# Editing a minibinder against a Pseudoclavibacter HutD family protein

The starting design was a 92-residue minibinder whose second strand paired with the backbone of its target, a HutD family protein from an unclassified Pseudoclavibacter. Its helices lay against the surrounding surface. All structures and binding outcomes here were computed, not measured.

Target: MTTSSHVPSQVIFVAERIEVIRFRDLSEVRWRNGTGRTVTLVQSPLDAPIDEVDWRLSIATIDSEATFSDFIGYDRWLMSIGPAGLTLRIDGEQCELAPFESVRFRGDDPVTSRPHGSGERDLNLMVRSGSVHADLRLSTLRPEEHLLLQGGDAQVEIGILVSGTASAASPKGSERVREVIELNDAIVARNDDVGLDAGHTGAVVVVAQLRQAHVDR

Starting binder: DEERRRERRRERRKEMRAARDQMEYLERMMTGKDPDYAELASGNSRRRSGKRDVTFGMDNPGPGAFEDLLRVMYKDAQEQLAALEAEEAAEA

A model of the two together, with the target as the first chain:
């Protein structure tokens, strides 16, 4: 198909874009004492300091026993994404997480973690208490199965490919605009829906849903 | 240079160990005898741990869904390990 180079300048068609956050292009922040490292996948506002975000989604790798930083005024979810899980101590109480189990705690709870295996990883979702509601769920797709991430005025949904193969496309856009999704990439359905199709091996996708809350008063 | 190669080798070996750890966990789960299997196999669980709820929830639980999860993850770990081993051999 030959595209027209003569489209009038006052009539410009913007190709639909799929918001994909490429994990391999993201900066890694190492923790004190070298016990772990964090990669921020996506946050809102995009350019806010970490203590001023409305929400932040990140992947951490924990190499040895570590203590988490305080984030006063936030709620947190932590989901193990493997390989073998984590033992947490939250506010003095032990909590075991198998891969893909998650737990919610306050950002100012004292937390230590001990990885069960080498290179243990977890998804962290941090939301401003009372202002943002959040949910994490796991979507397992058989080969060629479809997942719709729903975005718009009411919510943002973010899919993270944690195993397998997948591609993404806008359900309203051209069928020819597809993005190959790599492991740990995030797909953001912010203002419109985004479709995800599992490859021949299937896919495991963590879906984070975020909604702005309204204070009752 | 040589320092970058040493760093890559060290990181690659950590990645290989992580892939092996994941395969080992998944192999235990696939036997159906690991305590985690009983809790997770339904594809939806909520259990108390201290003052906190620990949750596991699949979007579309059903017959074979948890086994499909394990299979996808195991295959992915195998492929990652194979790729890392090939990279290691190529630099030898």
């Amino acid at each position: 198909m030959t595209t027209s180079s003569h489209v009038p300048s006052q009539v410009i068609f913007v190709a639909e874009r799929i918001e994909v956050i490429r994990f391999r292009d993201l900066s890694e922040v190492r923790w004190r004492n070298g016990t772990g490292r964090t990669v921020t996948l996506v946050q809102s506002p995009l350019d806010a300091p970490i203590d001023e975000v409305d929400w932040r989604l990140s992947i951490a790798t924990i190499d040895s026993e570590a203590t988490f930083s305080d984030f006063i005024g936030y709620d947190r979810w932590l989901m193990s994404i493997g390989p073998a899980g984590l033992t947490l101590r939250i506010d003095g109480e032990q909590c075991e997480l198998a891969p893909f189990e998650s737990v919610r705690f306050r950002g100012d709870d004292p937390v230590t973690s001990r990885p069960h295996g080498s290179g243990e990883r977890d998804l962290n979702l941090m939301v401003r208490s009372g202002s943002v509601h959040a949910d994490l769920r796991l979507s397992t797709l058989r080969p060629e199965e479809h997942l719709l991430l729903q975005g718009g005025d009411a919510q943002v949904e973010i899919g993270i490919l944690v195993s397998g193969t997948a591609s993404a496309a806008s359900p309203k856009g051209s069928e020819r605009v597809r993005e190959v999704i790599e492991l740990n990439d995030a797909i953001v359905a912010r203002n419109d829906d985004v479709g995800l199709d599992a490859g021949h091996t299937g896919a495991v996708v963590v879906v984070a849903q975020l909604r702005q809350a309204h204070v009752d008063r | 240079d040589e320092e970058r190669r040493r760093e890559r080798r060290r990181e690659r070996r950590k990645e290989m160990r992580a892939a092996r750890d994941q395969m080992e966990y998944l192999e235990r789960m696939m036997t159906g005898k690991d305590p985690d299997y009983a809790e997770l196999a339904s594809g939806n669980s909520r259990r108390r741990s201290g003052k906190r709820d620990v949750t596991f929830g699949m979007d579309n639980p059903g017959p074979g869904a948890f086994e499909d999860l394990l299979r996808v993850m195991y295959k992915d770990a195998q492929e990652q390990l194979a790729a890392l081993e090939a990279e290691e051999a190529a630099e030898a």

Each trial edited the binder and was compared with the baseline, the best design so far.

## Trial 1: p.Lys14Arg, p.Arg17Phe, p.Asn60Gln, p.Ala65Asp

Binder Lys14 and Arg17 grazed target Ser118, while Asn60 and Ala65 had no lasting contact. Together, the edits sharply reduced predicted target engagement. No new residue engaged the target and neighbouring contacts shifted, leaving the cause unclear.

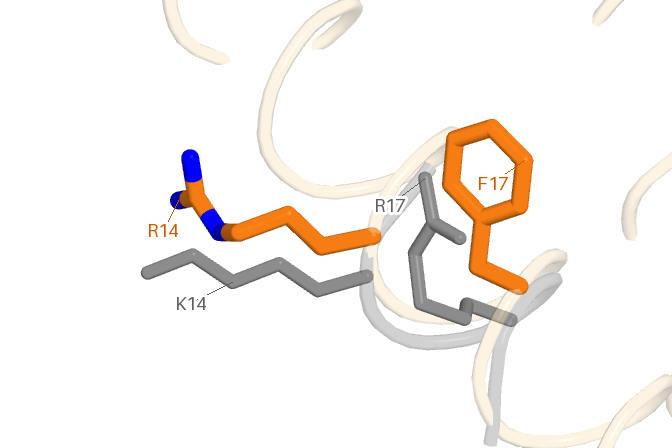
Close-up of p.Lys14Arg and p.Arg17Phe, with old side chains gray and new ones orange; target residues, blue in these views, are too distant to appear. In every panel, a dashed line is a polar contact in that particular model; only those that persist from model to model count as bonds in the text.

## Trial 2: p.Gln22Glu

Binder Gln22 rested against target Pro83. In the model, this edit left the binder much worse at binding. Glu22 kept that contact, but binder Asp21 lost its hydrogen bond to target Ser118. A second acid beside Asp21 may have unsettled this patch.

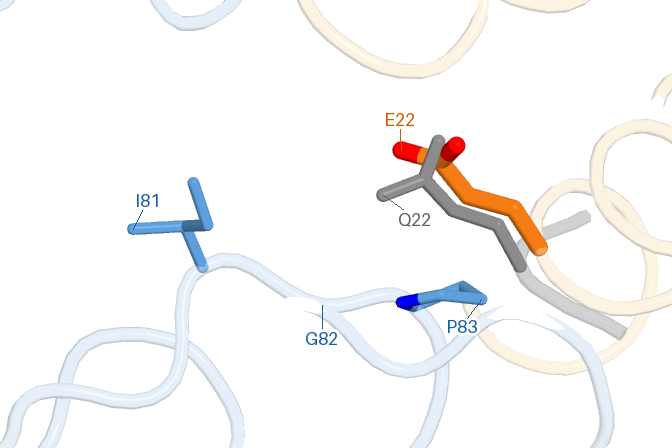
p.Gln22Glu beside target Ile81, Gly82 and Pro83.

## Trial 3: p.Ala18Pro, p.Leu40Arg

Binder Ala18 brushed target Pro83 and Ser118, and Leu40 lay against target Glu101. The predicted call was reduced binding. Arg40 added a salt bridge to Glu101, but proline may have distorted helix 1, where Asp21 again lost its hydrogen bond.

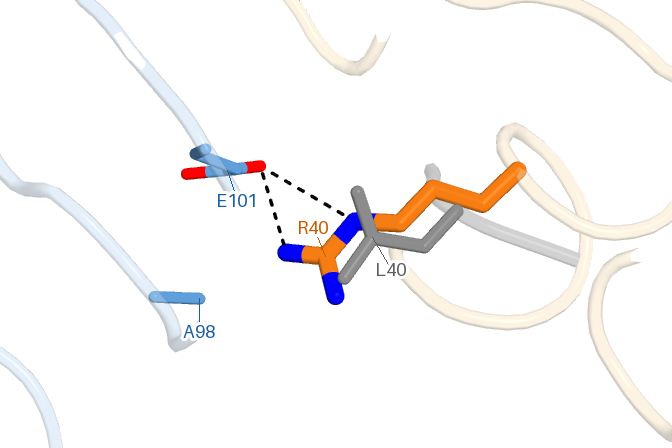
p.Leu40Arg with target Ala98 and Glu101.

## Trial 4: p.Arg17Glu, p.Asp53Glu, p.Val72Ile, p.Lys75Arg

Binder Val72 sat on target Gly202, Ala203 and Val204. Arg17 and Asp53 made only glancing contacts, and Lys75 none that lasted. The variant showed improved predicted binding and became the baseline.

Glu17 settled against target Ser118, Arg75 reached target Thr201, and Glu53 stayed peripheral. Ile72 kept valine's partners, perhaps filling that nonpolar patch better, though no edit was tested alone.

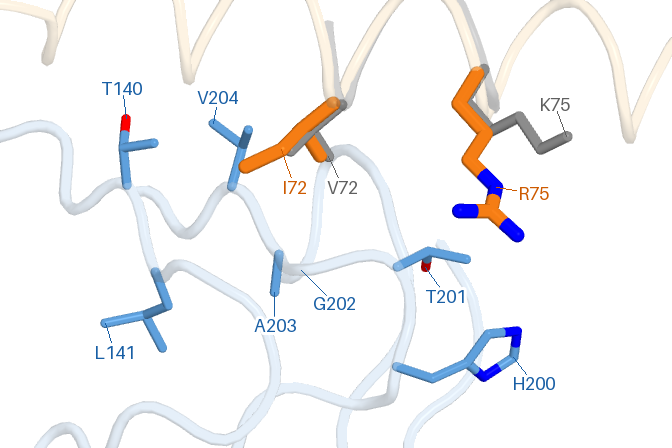
p.Val72Ile and p.Lys75Arg near target Thr201, Gly202, Ala203 and Val204.

## Trial 5: p.Arg52Met, p.Val54Ser, p.Gly57Glu, p.Pro63Tyr

Binder Arg52 lay across target Ile90 and Val103 and formed a salt bridge with Asp109. Val54 touched target Leu97, Glu101 and Val103, Gly57 paired with the target's Leu138 backbone, and Pro63 was free.

The modelled interaction lost much of its strength, and no reliable pose emerged. Removing charge and packing while crowding a glycine site plausibly disrupted the pairing strand.

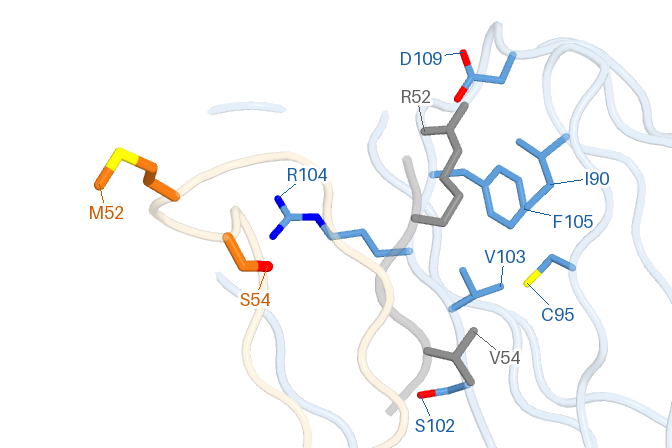
p.Arg52Met and p.Val54Ser overlaid on the earlier pose, near target Ile90, Val103 and Asp109.

## Trial 6: p.Arg47Lys

Binder Arg47 formed a salt bridge with target Glu101 and hydrogen-bonded to the target's Glu96 backbone. Predicted engagement was comparable to the baseline, which stayed. Lys47 kept only the salt bridge, suggesting that the hydrogen bond was dispensable.

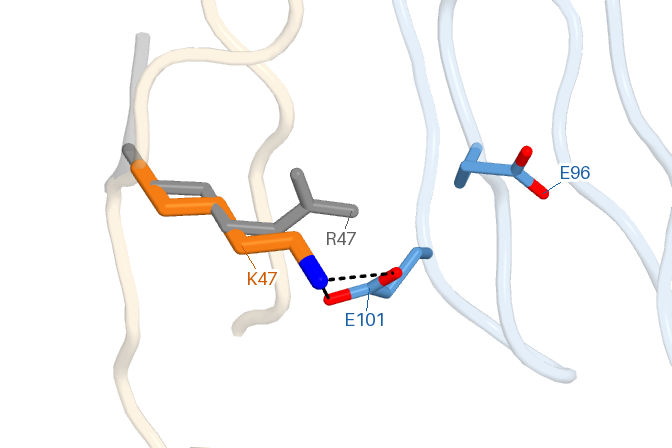
p.Arg47Lys with target Glu96 and Glu101.

## Trial 7: p.Phe56Ile

Binder Phe56 nestled against target Phe100 and Leu138. This edit appeared to leave the modelled binder far worse at binding. Ile56 touched Phe100 and Glu101 but missed Leu138, so a shorter, branched side chain probably could not span the hydrophobic site.

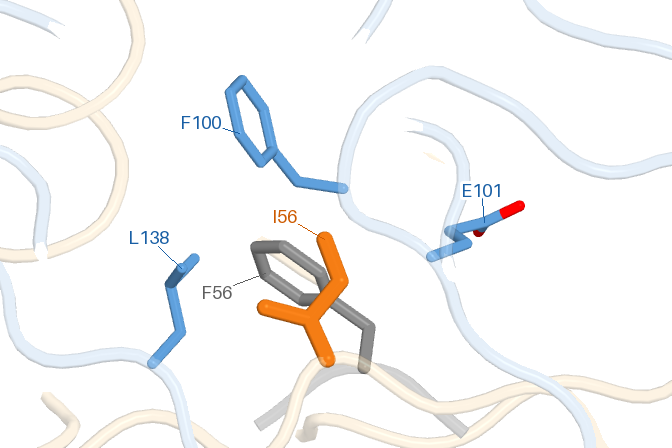
p.Phe56Ile with target Phe100, Glu101 and Leu138.

## Trial 8: p.Gln22Leu, p.Leu40Glu

Binder Gln22 contacted target Pro83, and Leu40 target Glu101. The prediction was a large drop in binding. Leu22 still touched Pro83, but Glu40 left Glu101, possibly through charge repulsion. Either edit could have contributed.

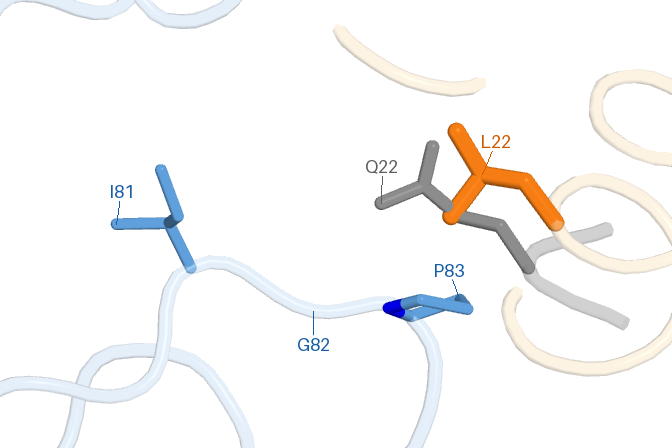
p.Gln22Leu beside target Ile81, Gly82 and Pro83.

## Trial 9: p.Asp21Leu, p.Gln80Arg

Binder Asp21 touched target Pro83 and hydrogen-bonded to the Ser118 backbone, while Gln80 skimmed target Leu183. The variant showed better predicted binding, and both edits were carried forward.

Leu21 packed against target Pro83 and Gly117, whereas Arg80 found no lasting partner. Nonpolar packing may suit this spot better than an acid that must shed water to bind.

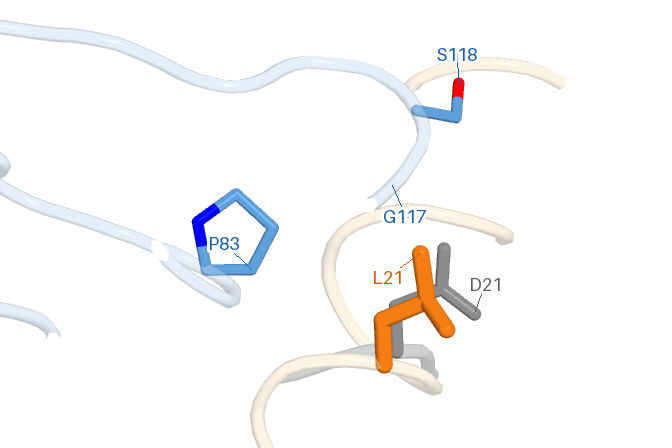
p.Asp21Leu with target Pro83, Gly117 and Ser118.

## Trial 10: p.Glu17Arg, p.Met58Leu, p.Ile72Ser, p.Glu79Asp

Binder Ile72 covered target Gly202 through Val204. Glu17, Met58 and Glu79 lightly touched target Ser118, Leu138 and Thr201, respectively. The computed interaction lost strength against the baseline.

Leu58 packed against Leu138, while Arg17 and Asp79 were unengaged. Ser72 traded its packing for hydrogen bonding to target Ser163, probably a poor exchange.

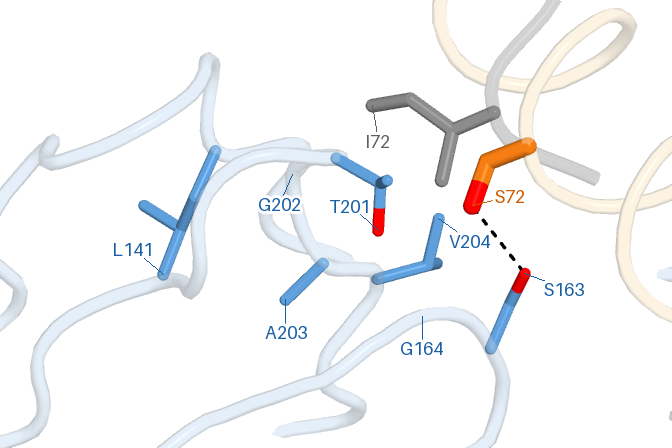
p.Ile72Ser near target Ser163, Gly202, Ala203 and Val204.

## Trial 11: p.Glu11Phe, p.Thr55Val, p.Asp59Ser, p.Glu79Asp

Binder Thr55 and Asp59 paired with the backbones of target Ser102 and Leu138. Thr55 also hydrogen-bonded to Ser102 by a side chain, and Asp59 engaged target Arg137 and Ser139. Glu11 and Glu79 were marginal.

The effect on predicted engagement was negligible, and the baseline stayed. Val55 and Ser59 kept the backbone pairing, which apparently mattered more than the lost side-chain hydrogen bonds and Arg137 salt bridge.

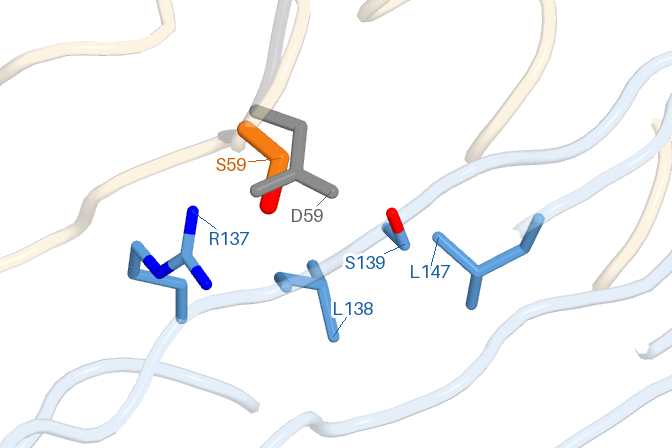
p.Asp59Ser with target Arg137, Leu138 and Ser139.

## Trial 12: p.Leu21Glu, p.Met58Pro, p.Asp59Glu, p.Asp76Ser

Binder Leu21 lay on target Pro83 and Gly117, Met58 brushed target Leu138, and Asp59 paired with it. Asp76 hydrogen-bonded to target Ser163 and Gly164. In the model, these edits left binding much weaker.

Glu21 swapped packing for a hydrogen bond to target Ser118, and Ser76 held only Gly164. Glu59 approached the target's like-charged Asp135 and lost the backbone pairing, perhaps because Pro58 bent the chain.

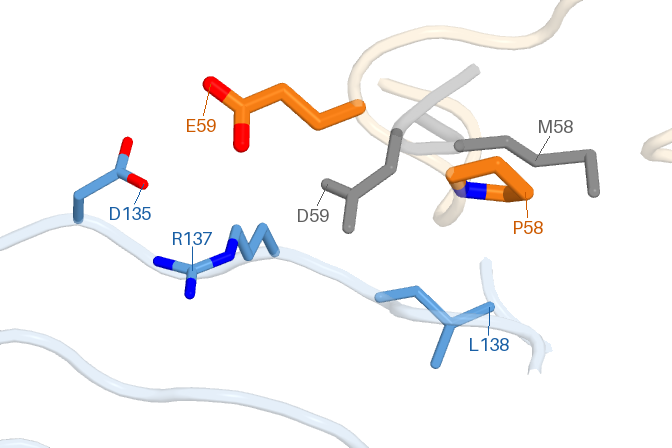
p.Asp59Glu and p.Met58Pro near target Asp135, Arg137 and Leu138, with the old binder overlaid on the new pose.

## Trial 13: p.Lys14Arg, p.Glu17Asn, p.Arg47His, p.Phe56Trp

Binder Arg47 bridged to target Glu101, and Phe56 spanned target Phe100 and Leu138. Glu17 grazed target Ser118, and Lys14 was free. The predicted call was greatly reduced binding.

Trp56 lost Leu138, as isoleucine had, suggesting that shape mattered beyond bulk. However, His47 also lost the salt bridge, Asn17 disengaged, and Arg14 neared the target's positive Arg37.

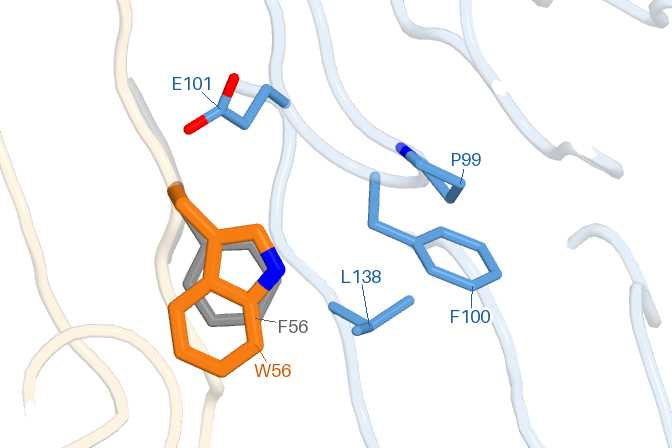
p.Phe56Trp with target Phe100, Glu101 and Leu138.

## Trial 14: p.Asp36Ser, p.Ser49Ala, p.Arg52Glu, p.Glu53Ala

Binder Arg52 touched target Ile90, Val103 and Asp109, while Ser49 contacted target Cys95 and hydrogen-bonded to the Gln94 backbone. Asp36 and Glu53 were peripheral. The variant showed reduced predicted binding.

Glu52 kept its packing but now faced Asp109 with the same charge, a likely penalty. Ala49 also gave up its hydrogen bond.

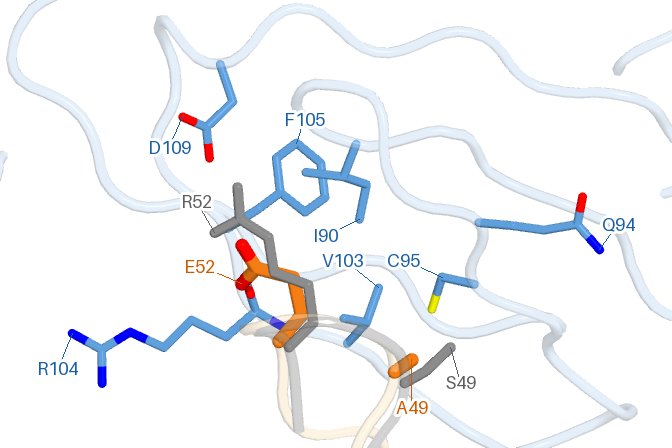
p.Arg52Glu and p.Ser49Ala near target Ile90, Gln94, Cys95, Val103 and Asp109.

## Trial 15: p.Gln22Glu, p.Lys51Arg, p.Arg52His, p.Phe56Glu

Binder Gln22 touched target Pro83, Lys51 held target Glu93, Arg52 bridged to target Asp109, and Phe56 occupied its hydrophobic site. The modelled interaction weakened severely.

Arg51 found a salt bridge with target Asp91, but His52 lost Asp109 and Glu56 scarcely reached target Phe100. Putting charge at that nonpolar site probably compounded p.Gln22Glu, already unfavorable alone.

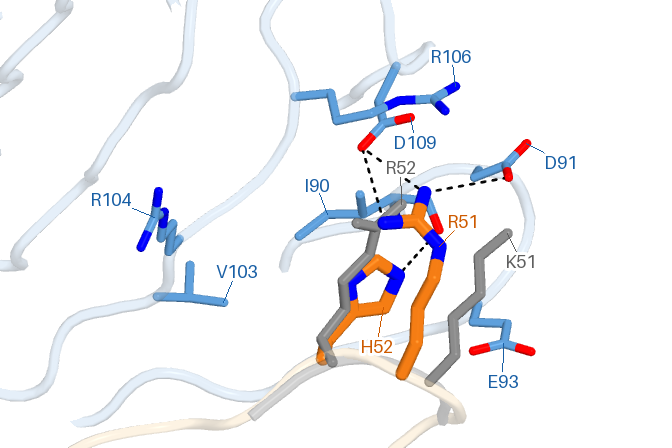
p.Arg52His and p.Lys51Arg near target Ile90, Asp91, Glu93 and Asp109.

## Trial 16: p.Leu26Ala

Binder Leu26 had no lasting target contact. Predicted engagement improved over the baseline, and the edit was kept.

Ala26 made no contact either, though binder Glu11, Phe56 and Ile72 gained contacts with target Arg37, Glu101 and Ser163, respectively. The smaller residue may have let the helices settle differently, but the contacts did not establish why.

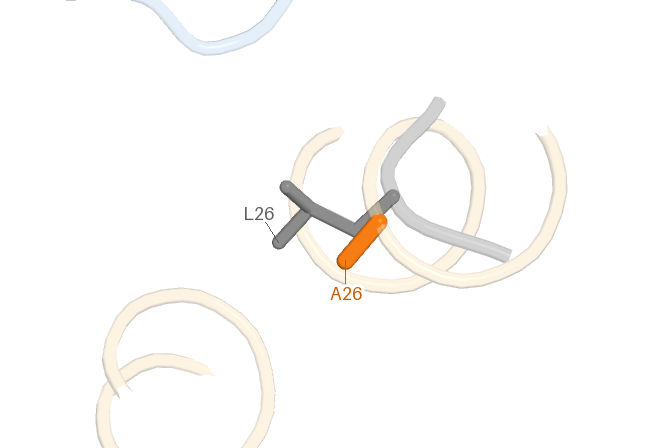
p.Leu26Ala, with no target residue near enough to draw.

## The resulting design

The best design carried p.Arg17Glu, p.Asp21Leu, p.Leu26Ala, p.Asp53Glu, p.Val72Ile, p.Lys75Arg and p.Gln80Arg. Its predicted binding was far better than the start's, with a confidently modelled interface.

Final binder: DEERRRERRRERRKEMEAARLQMEYAERMMTGKDPDYAELASGNSRRRSGKREVTFGMDNPGPGAFEDLLRIMYRDAQERLAALEAEEAAEA

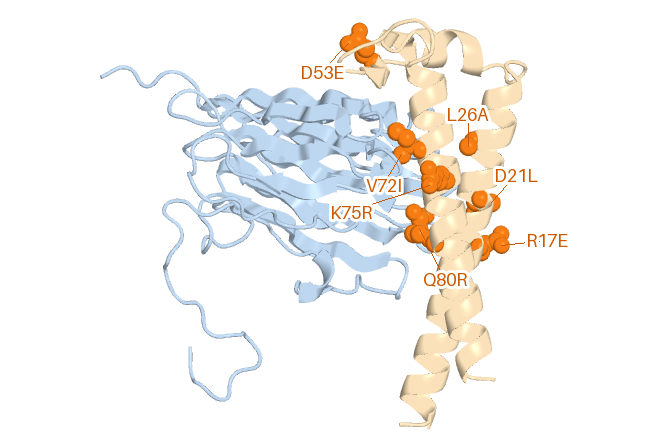
The final complex, with the target pale blue, the binder pale orange and changed side chains as orange spheres.

## What this target wants

The predictions favored intact backbone pairing from binder positions 55, 57 and 59 to target Ser102 and Leu138, with some side-chain freedom at 55 and 59. The clearest preference was for Phe56, spanning target Phe100 and Leu138, and for Gln22 over glutamate beside target Pro83. Alanine also beat leucine at binder position 26.

Mostly from combined edits, the predictions also favored nonpolar Leu21 on target Pro83 and Gly117, and Ile72 on target Gly202 through Val204. Positive side chains suited the target's acids: arginine or lysine at binder 47 for Glu101, and arginine at 52 for Asp109.

They argued against acids at binder positions 21, 22, 40, 52 and 56, prolines at 18 and 58, and trading nonpolar packing for an extra hydrogen bond.